The target is a DUF5615 domain-containing protein from Deinococcus, possibly one domain of it: MNPHGYLLDENLSPRLRLGFAEEWRVVHARELGDQPTDLALWEYARAERLVLVTKDADFTDMALLQGHPPPWVVRLHCGNLRARDMRLFLEAHWQTVEARLPECGVINVYPDRVEGLILAAGP

The starting binder is a nanobody, numbered sequentially rather than by an antibody scheme: QVQLVETGGGLVQAGGSLRLSCATSGFTFSFRAMGWYRQAPGKERELVASILSDGNTNYADSVKGRFTISRDNAKNTISLEMNSLKPDDTAVYYCNIRNAFGGPLGNWGQGTQVTVSS

Here is the predicted structure of the unmutated complex.
Amino acid sequence: MNPHGYLLDENLSPRLRLGFAEEWRVVHARELGDQPTDLALWEYARAERLVLVTKDADFTDMALLQGHPPPWVVRLHCGNLRARDMRLFLEAHWQTVEARLPECGVINVYPDRVEGLILAAGP
Amino acid sequence: QVQLVETGGGLVQAGGSLRLSCATSGFTFSFRAMGWYRQAPGKERELVASILSDGNTNYADSVKGRFTISRDNAKNTISLEMNSLKPDDTAVYYCNIRNAFGGPLGNWGQGTQVTVSS
């Protein structure tokens, strides 16, 4: 089952959408309301079959507890980057992130590597 | 190793048709979006058409209604059906993996020449 698009967590700039190719669906957390809960973001990404892009360990924990996509979780281990550096960080790694999908339910992106985790098959 | 082999180019009169094919190996084809690109002499390589893993397609404005991209996951191939060809379509055509963020991969095939005479 392939993802249908991406959901950017609230802590990521909405302007990151501009770096995504236009044929992919990209949703930012602010489109779901003023300060949506992590659960609301999770359930939306699950229902819409989205890849949740986040810096937050909580979404990784939710993926491990659920044990299957959707959603998929891409966790960025990059700290607080200025907008230009965030785009460069993503550009450096996204090819590898996409190579891990849809097989890896959690993908950890570090400055020097990308590590994917295959979750157990879901119900 | 990702391998991309383009075929089907040739010389054709304006208004004519060609069908390009791209044979791929070295990756899980059914999971990846693919694109056709072209490069005319002295110009940058540009995206012509893309097809997502779910079959959704996108086209450059200059080719909409004339070109059709398709994929065959059983054969690990994509194709480009080009109709109503114009001299401006003259270029070397390449296929490659299409990424959601960032540019296309740096691993390109030899491409296939399409020449449209007036």

The binder's CDR3 lies against target helix residues Leu90, Glu91, Trp94, Gln95 and Glu98 and the stretch from Gly19 to Trp24. CDR2 meets target Glu23, Trp24 and Asn2, while CDR1 reaches Trp24, Glu98 and Pro102. Every structure here is a model, and every effect on binding is predicted from it rather than measured.

## Candidate 1

R32N with N99F leaves computed binding about the same. Binder Asn32 hydrogen-bonds to target Glu98, where arginine packed, and Phe99 keeps the contact with target Gln95 while reaching Glu98. Gains and losses elsewhere may cancel, and the starting design stays.

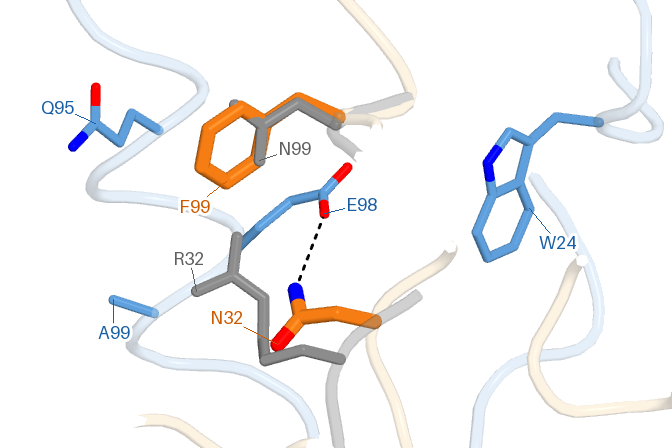
N99F and R32N near target Gln95 and Glu98, with old side chains gray, new ones orange and target residues blue. Each close-up shows one of several predicted models, with close polar atoms joined by dashes; the text counts only contacts that most of the models share.

## Candidate 2

A100Q is predicted to weaken binding greatly. The glutamine keeps alanine's backbone bonds to target Ala21 and Glu98 and adds hydrogen bonds to Tyr6 and Trp94. However, binder Phe31, Arg32 and Asn99 lose contacts, so the longer side chain may fit only by displacing its neighbors.

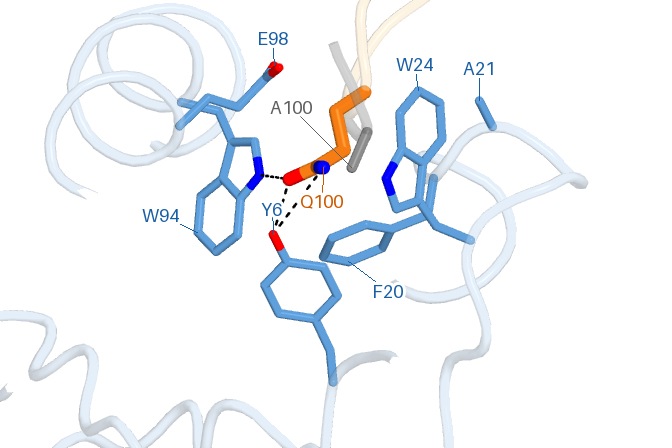
A100Q among target Tyr6, Trp24, Trp94 and Glu98.

## Candidate 3

The calculation strongly disfavors R32I, S53P and L105I together. The original residues touch target Glu98, Asn2 and Gln95, respectively. Proline cannot offer serine's hydrogen bond, but without a reliable model of this complex, no one substitution can be blamed.

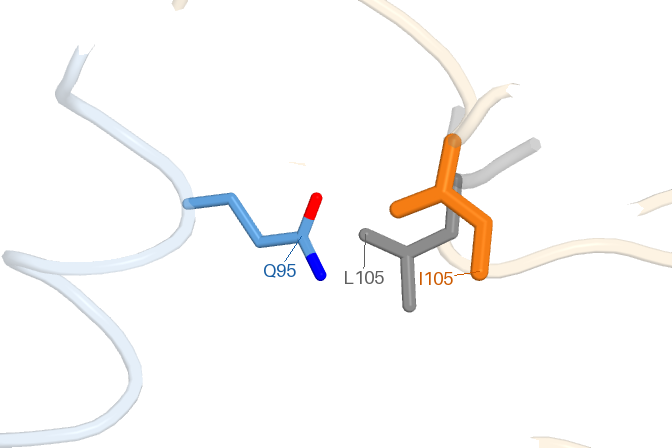
L105I beside target Gln95.

## Candidate 4

With L52T, computed binding goes down. Threonine still rests against target Glu23 and Trp24, so no lost contact explains it. Leucine's larger nonpolar surface probably covers the tryptophan better.

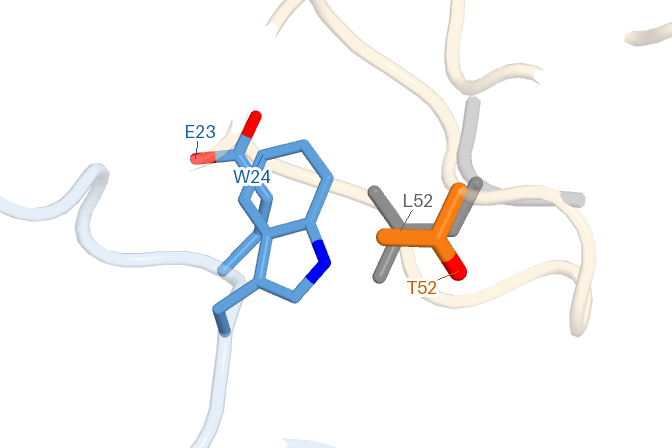
L52T beside target Glu23 and Trp24.

## Candidate 5

S30A with R32D is predicted to be very harmful, and no dependable pose emerges. Binder Ser30 only grazes target Asn2, whereas Arg32 lies against target Glu98. An aspartate there would plausibly be repelled, though the pair is not separated.

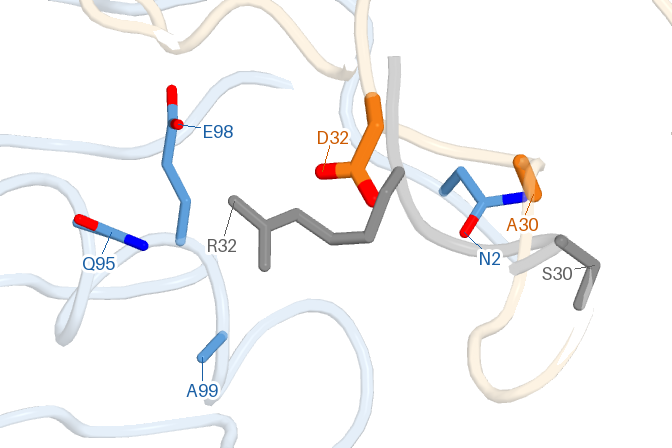
R32D and S30A with target Asn2 and Glu98.

## Candidate 6

N99S is predicted to strengthen binding. Serine keeps asparagine's packing on target Gln95 and adds a hydrogen bond to Glu98, while the backbone of binder Gly103 now bonds to Gln95. The short hydroxyl side chain seems to settle CDR3 against the helix. This becomes the best design so far.

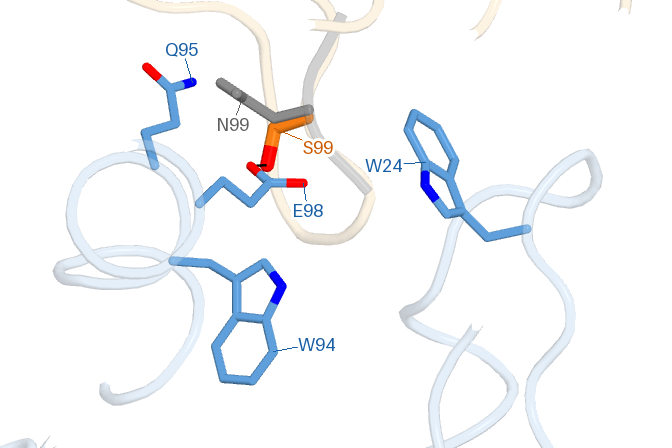
N99S beside target Gln95 and Glu98.

## Candidate 7

Combining F31Y, S99G and A100G sends computed binding sharply down, leaving the binder's placement uncertain. Binder Phe31 normally rests on target Pro102 and Glu103. The glycines remove the hydroxyl that bonds to target Glu98 and the methyl against Trp24, and may also make CDR3 too flexible.

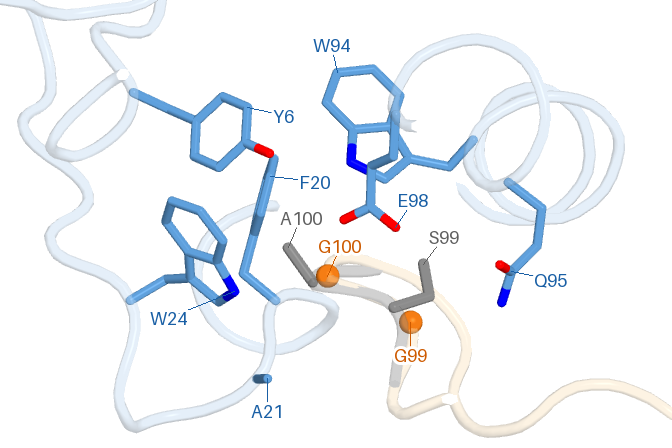
A100G and S99G near target Trp24, Gln95 and Glu98.

## Candidate 8

S99R, A100Y and F101N together are heavily disfavored by the calculation. No reliable pose shows why. The set removes the serine hydroxyl, puts a ring in alanine's place, and offers a polar amide to the largely hydrophobic patch of target Phe20, Leu90 and Trp94 that binder Phe101 covers.

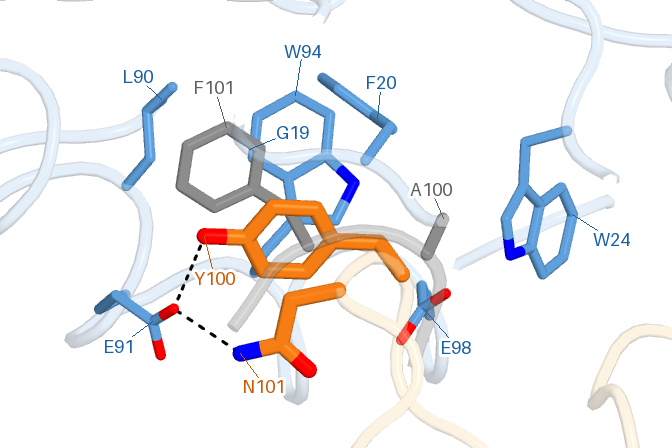
A100Y and F101N among target Phe20, Trp24, Leu90 and Trp94.

## Candidate 9

D54H with L105S is predicted to weaken binding. Binder Asp54 has no steady partner, and histidine only brushes target Pro3. Serine at 105 gives up most of leucine's contact with target Gln95, perhaps with too little gained in return. The N99S design stays.

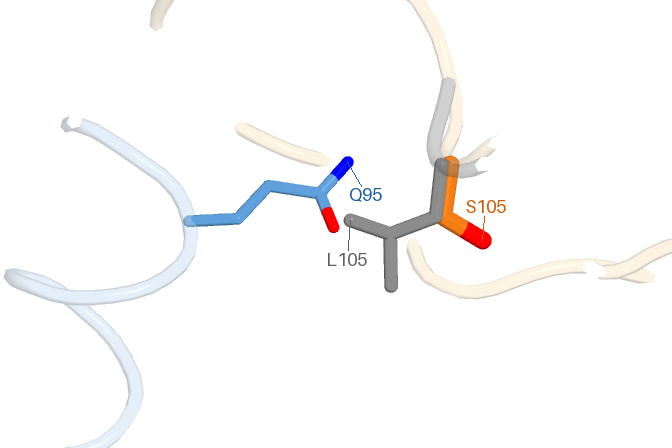
L105S beside target Gln95.

## Candidate 10

Computed binding goes up with S30G, F101I and L105S. Binder Ile101 drops phenylalanine's contacts with target Leu16, Gly19 and Arg87 but holds Phe20, Leu90, Glu91 and Trp94, suggesting that a compact hydrophobe suffices. Gly30, like serine before it, only skims target Asn2, and Ser105 loosens the contact with Gln95.

Elsewhere, binder Arg32 and Asn56 gain hydrogen bonds to target Gln95 and the Glu23 backbone, respectively. The credit cannot be divided, and all three substitutions enter the best design so far.

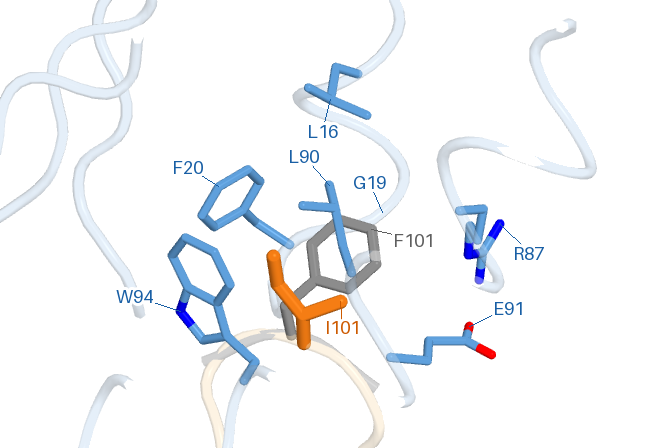
F101I among target Phe20, Leu90, Glu91 and Trp94.

## Candidate 11

I97N is predicted to do substantial harm. Either side chain hardly reaches target Gln95, but binder Arg32 loses its contacts with Gln95 and Glu98. The effect is probably indirect, with isoleucine supporting the binder's loops in a way a polar amide cannot.

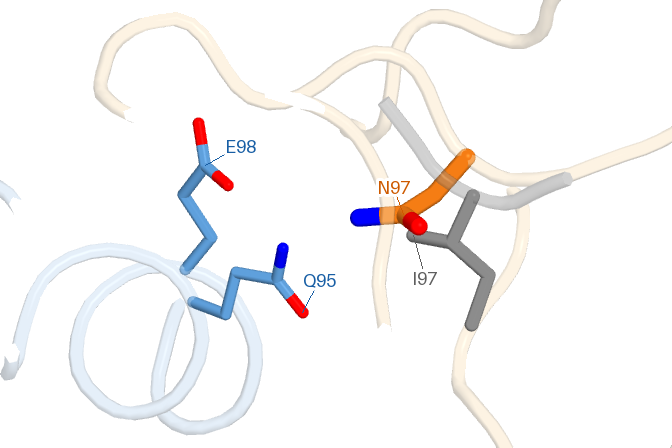
I97N near target Gln95 and Glu98.

## Candidate 12

F29V with D54H is favored by the calculation. Position 29 has no steady target contact before or after, but binder His54, unlike aspartate, hydrogen-bonds to the target Pro3 backbone and packs on His4. The backbones of binder Gly30 and Ser53 gain bonds to target Asn2, although Arg32 loses its Gln95 hydrogen bond and a salt bridge to Glu98.

Histidine made little contact in candidate 9, so its value may depend on the surrounding substitutions. Both changes join the best design so far.

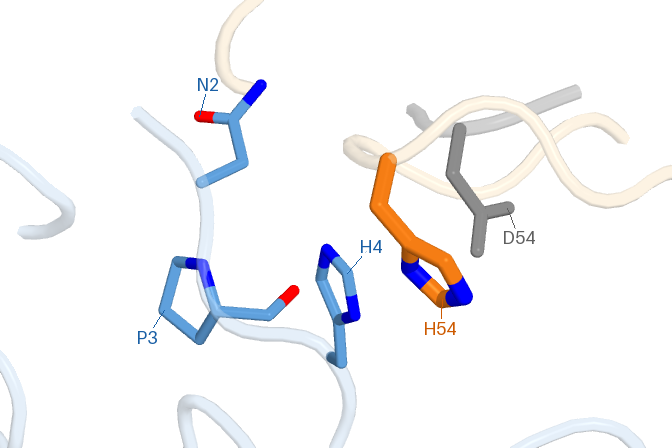
D54H beside target Asn2, Pro3 and His4.

## Candidate 13

L52K, R98Y and S99R together are predicted to weaken binding severely, and the complex cannot be modelled with confidence. They remove binder Arg98's salt bridge to target Glu23, the leucine on Trp24 and the serine that bonds to Glu98. Positive charge added elsewhere does not appear to compensate.

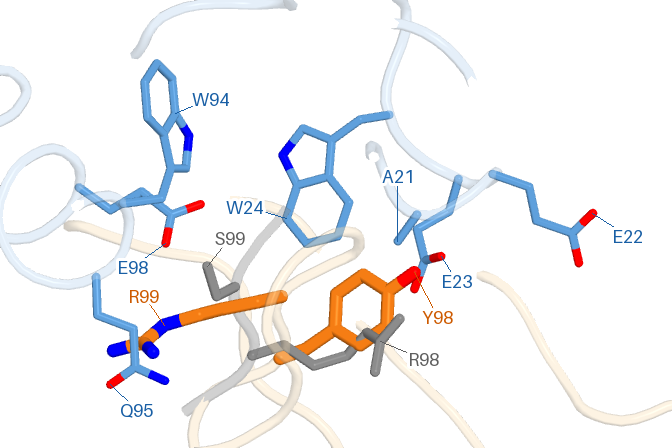
S99R and R98Y, laid onto the earlier design's pose, near target Glu23, Trp24 and Glu98.

## Candidate 14

Computed binding drops steeply with A100K, and no trustworthy pose results. Binder Ala100 tucks against target Phe20 and Trp24, its backbone bonded to Ala21 and Glu98. As with glutamine, a long side chain probably crowds this spot, and lysine would also bring a charge among aromatic rings.

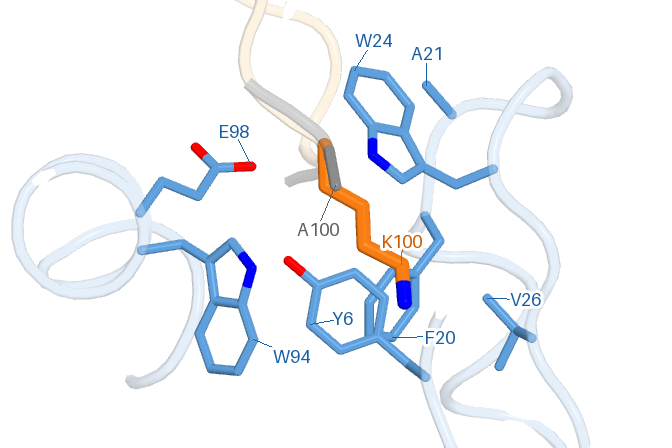
A100K, laid onto the earlier design's pose, among target Tyr6, Phe20, Trp24 and Trp94.

## Candidate 15

S99R alone is strongly disfavored by the calculation. Arginine still packs on target Gln95 but forms no salt bridge to replace serine's hydrogen bond with Glu98. Binder Gly103 also loses its bond to Gln95, and Arg32 leaves Glu98. Phenylalanine was tolerated here alongside R32N, so bulk alone is an unlikely explanation; repulsion from binder Arg32 may contribute.

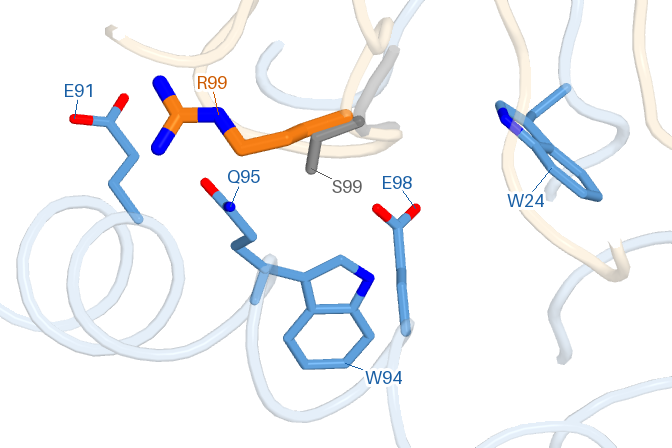
S99R beside target Gln95 and Glu98.

## Candidate 16

For L52F, S53K and P104Y, the prediction is much weaker binding, with no convincing pose. All three add bulk, where binder Leu52 meets target Glu23 and Trp24, Ser53 meets Asn2, and Pro104 grazes Gln95. Crowding is plausible, but its source is unresolved.

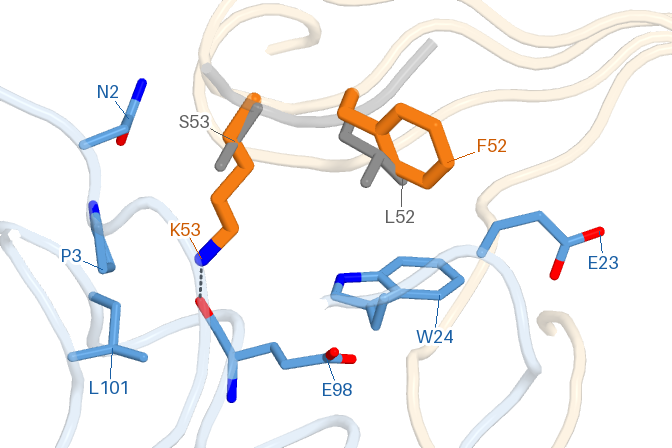
S53K and L52F near target Asn2, Glu23 and Trp24.

## Candidate 17

S53I brings a large fall in computed binding. Isoleucine keeps serine's contacts with target Asn2 and adds packing on Pro3. Yet binder Gly30 and His54 lose their hydrogen bonds to those residues, and Arg32 leaves target Glu98. The branched side chain may wedge the loops away.

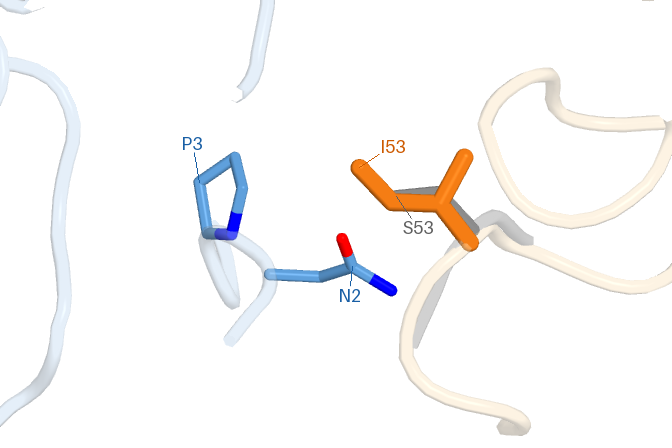
S53I beside target Asn2 and Pro3.

## What the target wants

The best design overall is candidate 12, carrying F29V, S30G, D54H, N99S, F101I and L105S: QVQLVETGGGLVQAGGSLRLSCATSGFTVGFRAMGWYRQAPGKERELVASILSHGNTNYADSVKGRFTISRDNAKNTISLEMNSLKPDDTAVYYCNIRSAIGGPSGNWGQGTQVTVSS

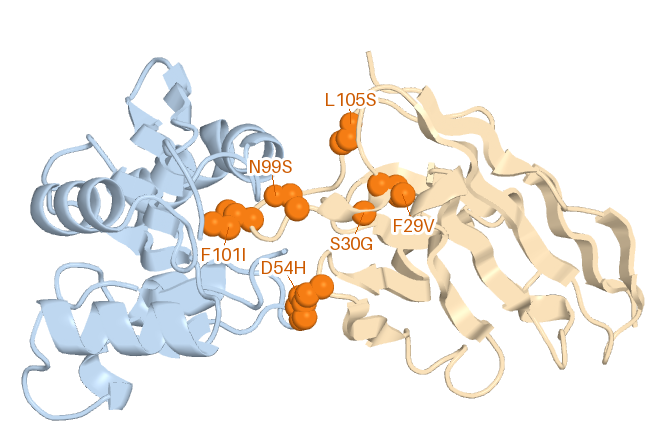
The final complex, with the target pale blue, the binder pale orange and side chains that differ from the start as orange spheres.

Its interface is confidently modelled, and it is predicted to bind far better than the start.

In CDR3, the predictions favor serine at 99 bonding to target Glu98, alanine at 100 with its backbone bonded to Ala21 and Glu98, and a hydrophobe such as isoleucine at 101 against Phe20, Leu90 and Trp94. They also favor keeping binder Ile97, probably as loop support.

Around target Glu23 and Trp24, the favored design retains Leu52 for packing and Arg98 for the salt bridge, though the latter is never changed alone. At the target's N-terminus, it uses a small Ser53, with Gly30 and His54 supplying hydrogen bonds, while binder Arg32 rests on target Glu98.

The predictions argue against long side chains at binder position 100, arginine at 99, isoleucine at 53, threonine at 52 and asparagine at 97. They favor side chains that leave neighboring hydrogen bonds and packing intact over larger ones that add contacts at their neighbors' expense.